Researcher: The target is a DUF2850 domain-containing protein from Pseudomonadota: MIKKQSGNASSQFLLWLLVLVNTAGIAYYYYNTEIKAKQIPNLVGTWSGVNLTVSDEKGYKTWDDKTVTITEQQDRRFRGTFTYADGTKNFFGVIYPDNKSFTWVSTPSHGFVHGRILDDNTIGTCYVETWEHATAGCATLSRQK

The starting binder is an antibody Fv: VH: QVQLQESGPGLVKPSETLSLTCTVSGFSVSEYHLHWVRQAPGKGLEWLGVITNSGDAKYNTPFTSRLTISVDTSKNQFSLKLSSVTAADTAVYYCARPSDEAFAHWGQGTLVTVSS VL: EIVLTQSPDFQSVTPKEKVTITCRASQSVSFSLHWYQQKPDQSPKLLIKHADVLASGIPSRFSGSGSGTDFTLTINSLEAEDAATYYCQQHRPFSATFGQGTKLEIK

Here is the predicted structure of the unmutated complex.
């Protein structure tokens, strides 16, 4: 290539180098914005936070110790446990195809959870149930460790 | 309909093991965390520990070295063993079940006296 | 860990009067505080759950209030049958604590 006048070869080399660096930067940006956005979020872990509820029996209440543990996840499907004062229950859930929302059910239950993935370490969950007492509640849960 | 009933020896010698069983009906021992509470004569209620509905036990700190709580799902029972007893362990022993976080169901209690 | 301190330890009260018993937690328990009545030679009986929710079958003269660290049990018009010892209790999934008790007698 290239044995022209030194200034010409240096200018062409610098131009190609600038093109290569910009192309690599654009490809890296595209990889981060497109490829990462398609990754299924990993929800495995222990999550805790404040739960705010309203019900026909108890009225408005604040609970400062809501904790759930998602123990395994296969693709969009996950399972876990939550422990409350009376016992421990299993729940089973799915991440929506948009990678931003999820839902889960537990047994026994006459309701379900709707949730959103707010960031890698924060989820929002809302629970509704109609039996034995009408209850609605939401919690912002933070990943522990 | 929900019932808990304590049973076991009413007299235990010092340094021996106090052993009690709670028989439950109207629910399965595998559905709830189940608790032991005691009350020395003329004194207040003292929480001893819990057996979780998955079979794990947790104990109040003073009792961690002497207390064992276990469950027998086939008999619908859970049990307490307190080793190396002294006169300070003389008390009425209760089993209890939570409902909506509170201890809504109690056994009638059984007096255990530690004496030579 | 969490200590519940009741006040008073003992109270002698005239029938028909209002009685107030307090419970203070060493750290916040939110609304997870419960009240029990125990008569001589009987098991404890749940009166109030979650600070202010009356348990099933409990007379409406009993009420509770508070959240966080300071809680109150109120008997609005004392009946002779209310002579008993009263306990507050906090309960977490793997632990529980009782207050020392308040003995209530009728004058």
């Amino acid at each position: 290539m290239i044995k022209k006048q030194s200034g010409n070869a240096s200018s062409q080399f610098l131009l190609w180098l600038l093109v290569l660096v910009n192309t690599a930067g654009i490809a890296y940006y595209y990889y981060n914005t497109e490829i990462k956005a398609k990754q299924i979020p990993n929800l495995v872990g222990t999550w805790s936070g404040v739960n705010l509820t309203v019900s026909d029996e108890k009225g408005y209440k604040t609970w400062d110790d809501k904790t759930v543990t998602i123990t395994e996840q296969q693709d969009r499907r996950f399972r876990g446990t939550f422990t409350y004062a009376d016992g421990t229950k299993n729940f089973f859930g799915v991440i929506y195809p948009d990678n931003k929302s999820f839902t889960w059910v537990s047994t026994p239950s006459h309701g379900f959870v709707h949730g959103r993935i707010l960031d890698d370490n924060t989820i929002g969950t809302c629970y509704v149930e109609t039996w034995e007492h009408a209850t609605a509640g939401c919690a912002t849960l933070s990943r522990q460790k | 309909q929900v019932q808990l009933q304590e049973s076991g020896p009413g007299l235990v010698k010092p340094s021996e093991t106090l052993s009690l069983t709670c028989t439950v009906s109207g629910f399965s021992v595998s559905e709830y965390h189940l608790h032991w509470v005691r009350q020395a004569p003329g004194k207040g209620l003292e929480w001893l520990g819990v057996i979780t509905n998955s079979g794990d036990a947790k104990y109040n700190t003073p009792f961690t070295s002497r207390l064992t709580i276990s469950v027998d799902t086939s008999k619908n029972q859970f049990s307490l063993k307190l080793s190396s007893v002294t006169a300070a362990d003389t008390a009425v022993y209760y089993c209890a079940r939570p409902s909506d976080e509170a201890f809504a169901h109690w056994g009638q209690g059984t007096l255990v006296t530690v004496s030579s | 860990e969490i200590v519940l301190t009741q006040s008073p330890d003992f109270q002698s009260v005239t029938p028909k009067e209002k009685v107030t018993i307090t419970c203070r937690a060493s750290q916040s328990v939110s609304f997870s505080l419960h009240w029990y009545q125990q008569k001589p030679d009987q098991s404890p009986k749940l009166l109030i759950k979650h600070a202010d929710v009356l348990a099933s079958g409990i007379p409406s003269r009993f009420s509770g209030s508070g959240s966080g660290t300071d809680f109150t049990l109120t008997i609005n018009s004392l009946e002779a049958e209310d002579a008993a010892t009263y306990y507050c209790q906090q309960h977490r999934p793997f632990s529980a604590t009782f207050g020392q008790g308040t003995k209530l007698e009728i004058k």

Where do they meet?

Modeller: At target residues E57, K58, K61 to T67, and T83 to T88, spanning strands and loops. Binder residues are always marked heavy or light, and unmarked residues are the target's. Numbering is sequential along each chain. Structures and outcomes alike are computed, with no lab measurement behind them.

Researcher: Heavy H33 touches D86 and G87, and light R92 forms salt bridges with D64 and D65. Is heavy H33Y with light R92N likely to strengthen binding?

Modeller: No, it probably weakens it. The tyrosine adds a hydrogen bond to T88, but the asparagine only grazes A85. Losing the salt bridges may outweigh that gain.

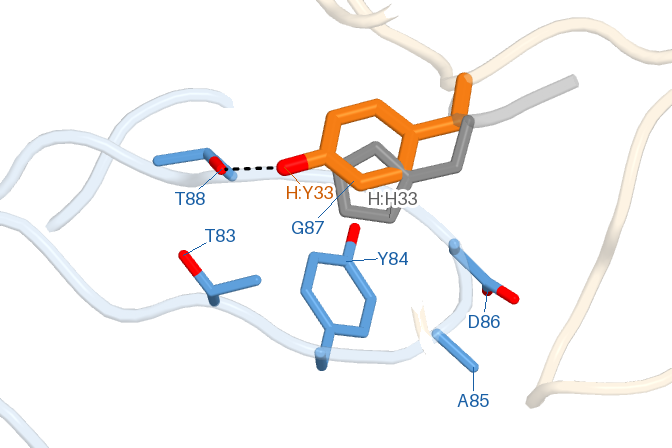
Heavy H33Y beside target T83 to T88, with the old side chain gray, the new one orange and target residues blue. Dashes in these pictures mark polar contacts in a single prediction; the text goes by what most predictions agree on, which may be fewer bonds.

Researcher: Heavy D100 pairs with K58 and makes a backbone hydrogen bond to D86, which heavy H33 also contacts. What is expected of heavy H33V with heavy D100A?

Modeller: Binding is expected to diminish greatly. No reliable pose emerges, perhaps because both substitutions disturb the surroundings of D86.

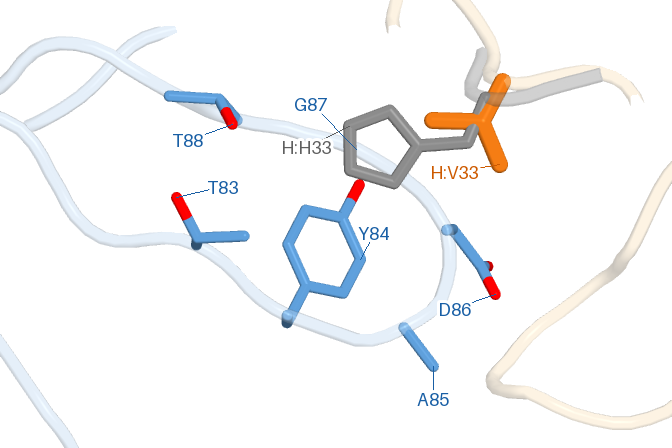
Heavy H33V, laid onto the earlier design's pose, beside target T83 to T88.

Researcher: Light S30 hydrogen-bonds to the T62 backbone. Should light S30T be avoided alongside heavy D100S, which replaces K58's partner?

Modeller: As a pair, yes: predicted binding drops sharply. The binder's placement becomes uncertain, possibly because serine cannot supply the charge facing K58.

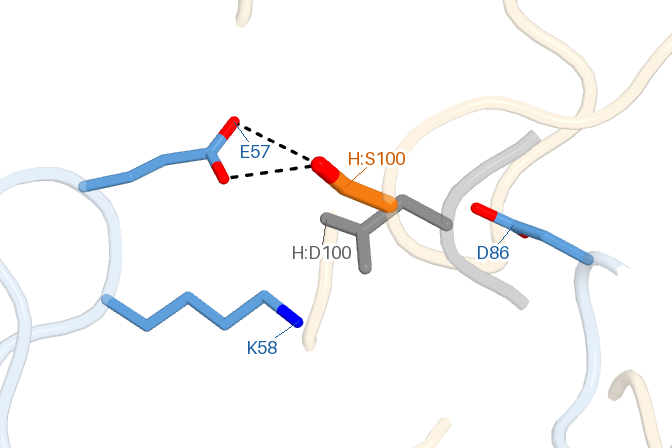
Heavy D100S near target E57, K58 and D86.

Researcher: Light P93 rests on T83 and Y84, and heavy H33 on D86 and G87. Does heavy H33K with light P93F impair binding?

Modeller: Yes, modelled binding is severely impaired. Without a trustworthy pose, contacts cannot tell us whether the added charge or the bulk is responsible.

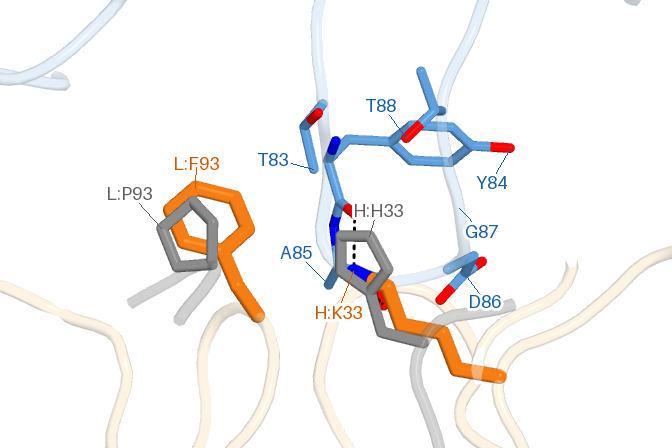
Heavy H33K and light P93F around target T83 to T88.

Researcher: Light F31 lies against K61 and T62. Is light F31S, with light P93I at the T83 and Y84 contact, expected to increase affinity?

Modeller: Yes, an increase is expected, and this becomes the baseline. The serine has no steady contact, while the isoleucine keeps Y84. Heavy H33 gains a hydrogen bond to the Y84 backbone, and light H50 a backbone hydrogen bond to K61, so the pair may let neighbouring loops settle better.

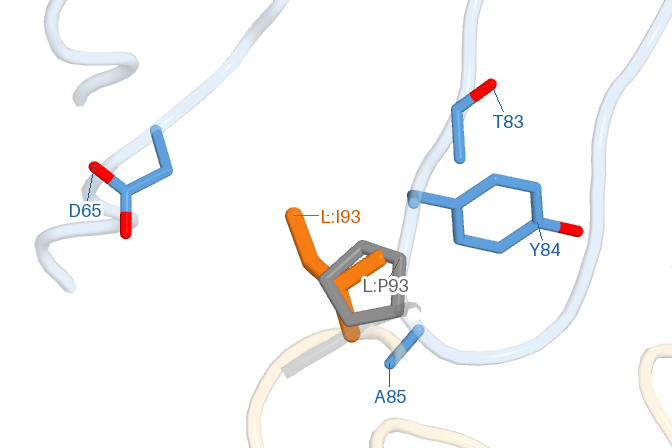
Light P93I near target D65, T83, Y84 and A85.

Researcher: Heavy N53 touches G87 and T88, bonding to the latter's backbone, while light S32 has no steady partner. Is my colleague justified in thinking heavy N53T with light S32N binds more poorly?

Modeller: No, it is predicted to bind more strongly, and both substitutions join the baseline. The threonine touches G87 and hydrogen-bonds to T88, the asparagine brushes W63, and heavy H33 gains a bond to the G87 backbone. A closer fit around G87 may explain it.

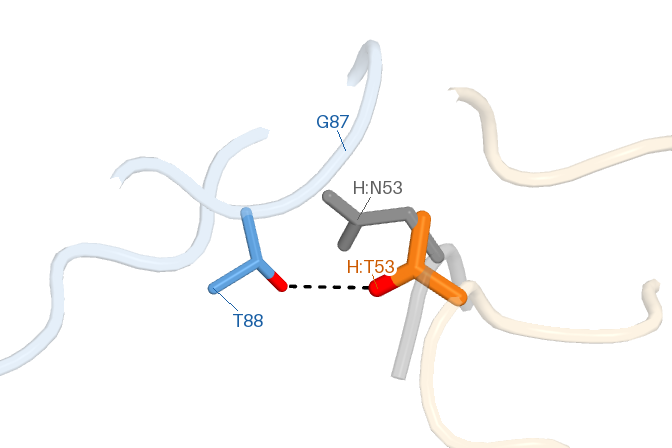
Heavy N53T beside target G87 and T88.

Researcher: Light S31 now grazes K61. Is light S31D, with heavy T53N at that G87 and T88 contact, likely to strengthen binding?

Modeller: No, it probably weakens it greatly. The aspartate forms a salt bridge with K61 and the asparagine bonds to T88, but heavy H33 loses its G87 bond and light H50 leaves K58. The new charge pair may come at the expense of the surrounding fit.

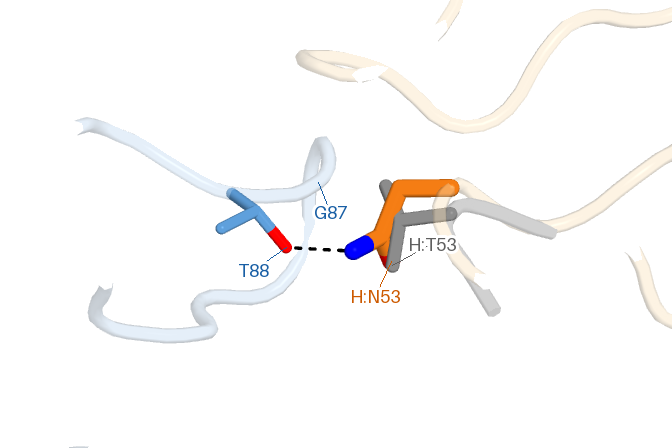
Heavy T53N beside target G87 and T88, with the old binder laid onto the new pose.

Researcher: Heavy Y32 touches D86. Light H50 lies against K58 and W63 and bonds to K61. What effect should heavy Y32R with light H50M have?

Modeller: They are expected to diminish binding. The arginine keeps D86, and the methionine touches K61 and W63 but loses K58 and the hydrogen bond. Heavy E101 also comes close to the like-charged D86. Either change could contribute.

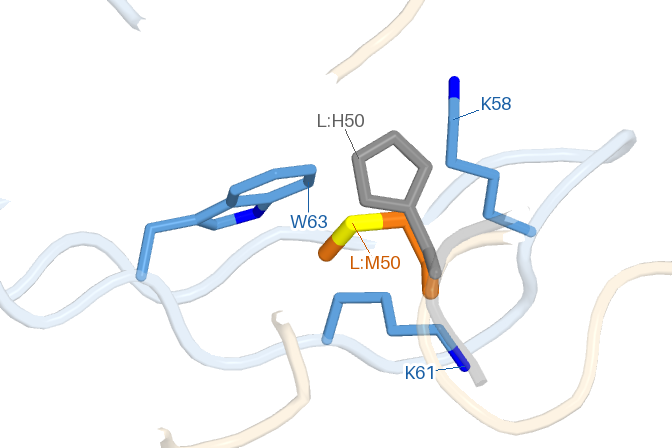
Light H50M among target K58, K61 and W63.

Researcher: Light V53 sits against E57 and K58, where heavy D100 makes its salt bridge. Should heavy D100Q with light V53M be avoided?

Modeller: Yes, predicted binding falls steeply, leaving no dependable pose. Alanine, serine and glutamine at heavy 100 all accompany this result, suggesting that the aspartate matters, although none is tested alone.

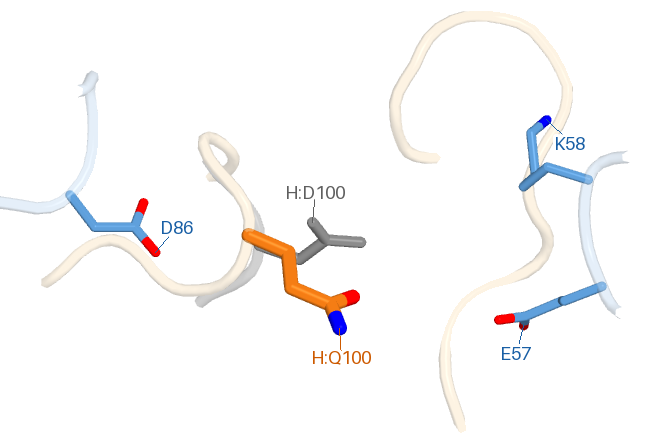
Heavy D100Q near target E57, K58 and D86.

Researcher: Light D52 forms a salt bridge with K61. Does light D52W, with light V53D at the E57 and K58 contact, impair binding?

Modeller: Yes, computed binding is badly impaired. Both new residues merely skim K58. The lost salt bridge and packing are plausible causes, and an acid near E57 may add repulsion.

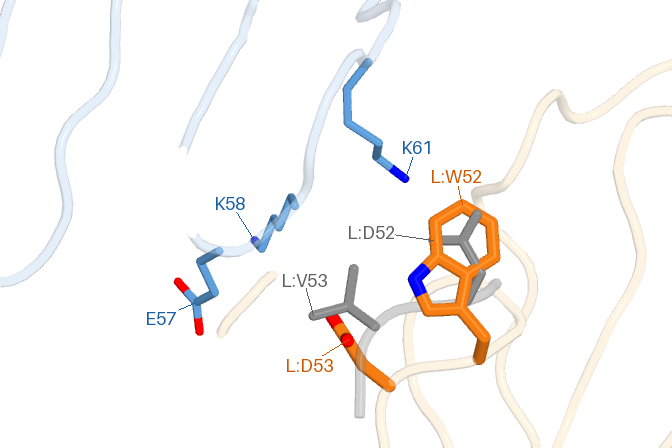
Light V53D and light D52W near target E57, K58 and K61.

Researcher: Heavy H33 now bonds to the backbones of Y84, D86 and G87, and heavy T53 to T88. Is heavy H33F with heavy T53N expected to increase affinity?

Modeller: No, little change is expected, so the baseline stays. Phenylalanine loses the Y84 and G87 bonds but keeps the backbone pairing with D86 and reaches T83. Asparagine bonds to the T88 backbone. New packing may offset the lost bonds.

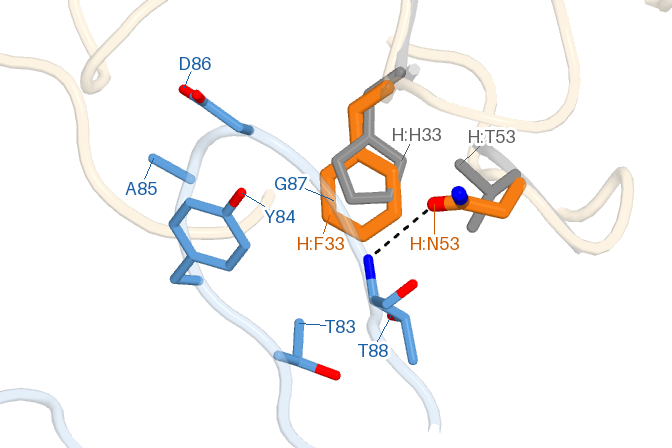
Heavy H33F and heavy T53N along target T83 to T88.

Researcher: Heavy Y32A removes a ring touching D86, and light H50W enlarges one against K58 and W63. My colleague expects poorer binding than the baseline. Do you agree?

Modeller: Yes, it is predicted to be far poorer. Tryptophan keeps the histidine's contacts, while alanine scarcely reaches D86 and G87. Lost packing on D86 is a possible cause, though the larger ring could also fit less well.

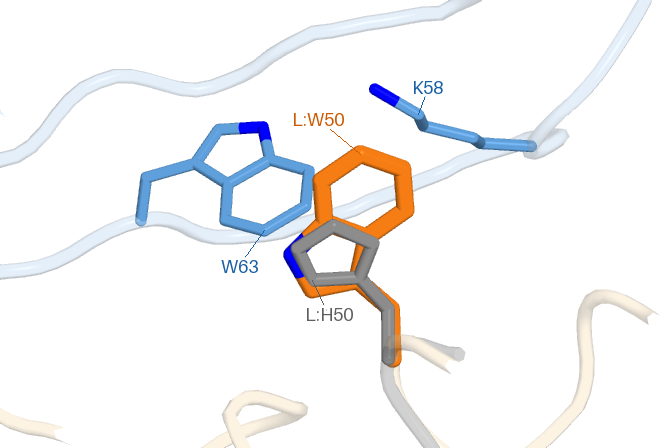
Light H50W beside target K58 and W63.

Researcher: Heavy P98 touches D86, and light H91 touches A85. Is heavy P98L with light H91K likely to strengthen binding?

Modeller: No, it probably weakens it. Leucine covers A85 and D86, but lysine hardly meets A85, and light R92 loses its salt bridge to D64. A charged side chain may suit the small, nonpolar A85 poorly.

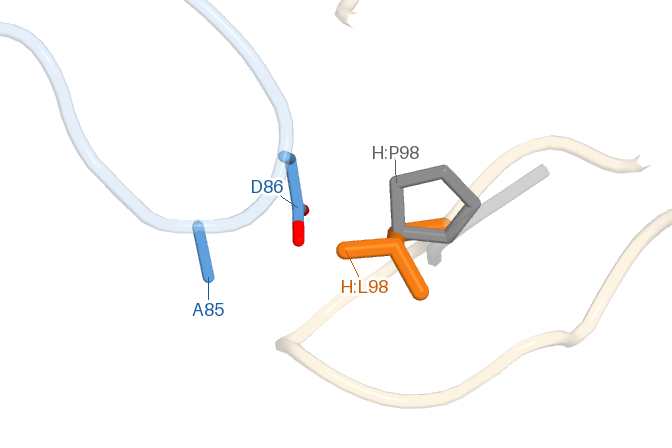
Heavy P98L beside target A85 and D86.

Researcher: Heavy E101 rests on A85 and makes a backbone hydrogen bond to D86, while light D52 pairs with K61. What is expected of heavy E101I with light D52S?

Modeller: Binding is expected to diminish markedly, with no convincing pose. Removing both acids may spoil the polar fit, but their effects cannot be separated.

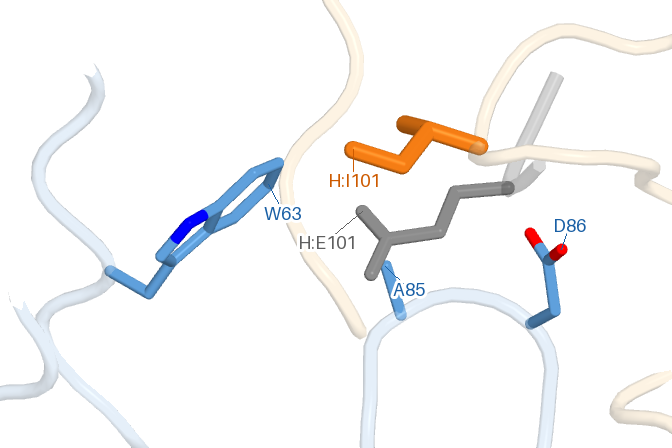
Heavy E101I near target W63, A85 and D86.

Researcher: Light S30 now only brushes T62 and D64, and light H91 contacts A85. Should light S30T with light H91L be avoided?

Modeller: No, the pair boosts predicted binding and enters the baseline. Threonine lies against T62 and D64 and bonds to the T62 backbone, leucine keeps A85, and light S31 settles against K61. A closer hold on that strand and a nonpolar partner for A85 may both help. This also points to heavy D100S as the likelier problem in the earlier light S30T trial.

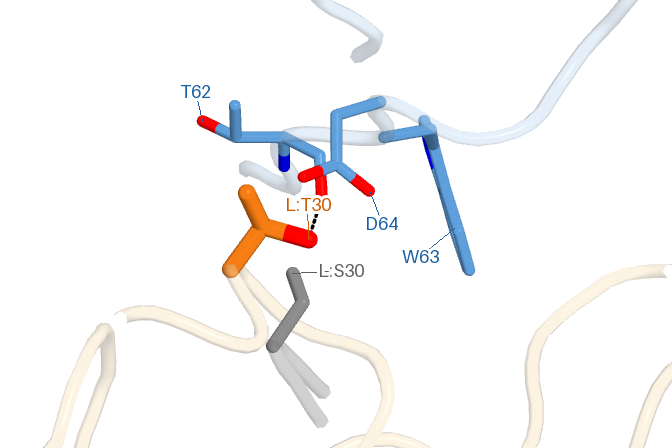
Light S30T beside target T62, W63 and D64.

Researcher: Light S31 now touches K61 and hydrogen-bonds to the T62 backbone, and heavy T53 still meets G87 and T88. Does reverting them, with heavy T53N and light S31F, impair binding?

Modeller: Yes, modelled binding is impaired. Phenylalanine keeps K61 but loses the T62 bonds. Asparagine still meets G87 and T88, yet heavy H33 loses its G87 bond and heavy E101 a salt bridge to K66. Those polar losses probably contribute.

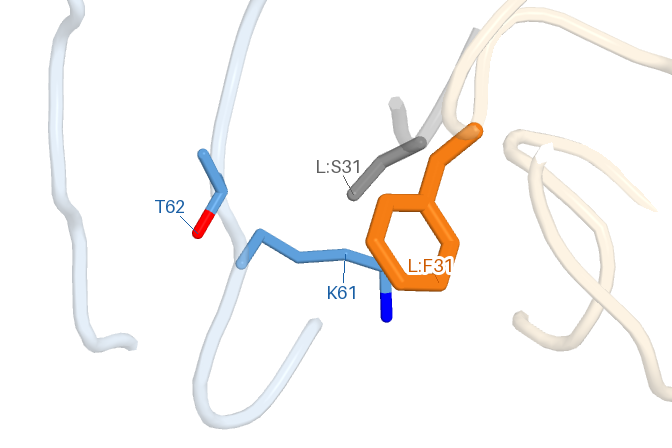
Light S31F beside target K61 and T62.

Researcher: Heavy S99 just grazes D86, and light D52 still pairs with K61. Is heavy S99R with light D52L expected to increase affinity?

Modeller: No, a large decrease is expected. Arginine still only grazes D86, and leucine finds no steady partner. Light S31 and light N32 gain hydrogen bonds to K61, but these apparently cannot make up for its lost salt bridge and that between heavy E101 and K66.

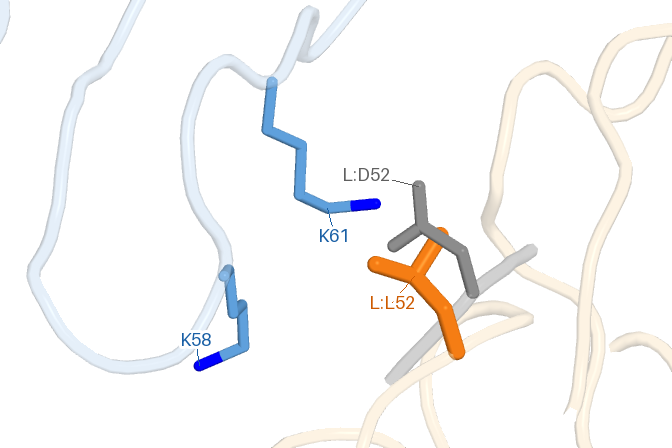
Light D52L near target K58 and K61.

Researcher: Which design comes out best overall?

Modeller: The one carrying heavy N53T and light S30T, light F31S, light S32N, light H91L and light P93I. Its modelled interface is confident, and it is predicted to bind far better than the start: VH: QVQLQESGPGLVKPSETLSLTCTVSGFSVSEYHLHWVRQAPGKGLEWLGVITTSGDAKYNTPFTSRLTISVDTSKNQFSLKLSSVTAADTAVYYCARPSDEAFAHWGQGTLVTVSS VL: EIVLTQSPDFQSVTPKEKVTITCRASQSVTSNLHWYQQKPDQSPKLLIKHADVLASGIPSRFSGSGSGTDFTLTINSLEAEDAATYYCQQLRIFSATFGQGTKLEIK

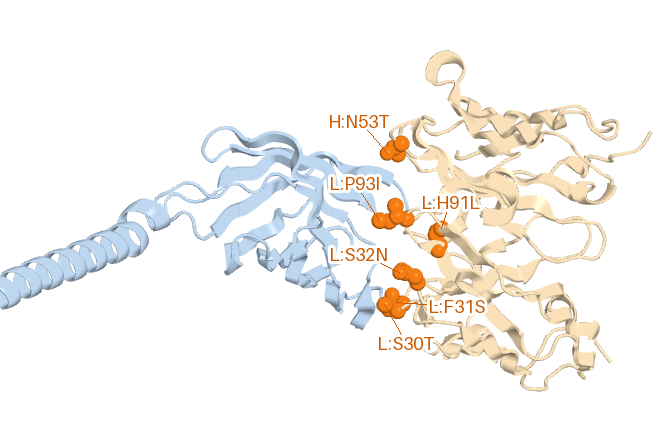
The whole final complex, with the target pale blue, the binder pale orange and side chains that differ from the start as orange spheres.

Researcher: What does this target want from a binder?

Modeller: Substitutions come in pairs here, so preferences at single positions are inferred. The predictions favor enclosing the T83 to T88 stretch, with heavy Y32, heavy H33, heavy P98, heavy D100 and heavy E101 gathered around D86. Histidine at heavy 33 offers hydrogen bonds to the target backbone, though phenylalanine appears tolerable. Threonine suits heavy 53, and aliphatic side chains suit light 91 and light 93.

Along K61 and T62, they favor small hydroxyl residues at light 30 and light 31, with light H50 against W63 and light V53 against K58. They also favor matched charges: heavy D100 with K58, light D52 with K61, light R92 with D64, and heavy E101 with K66. They disfavor removing those charges or adding new ones at heavy 33, light 31, light 53 or light 91, even where a new salt bridge forms.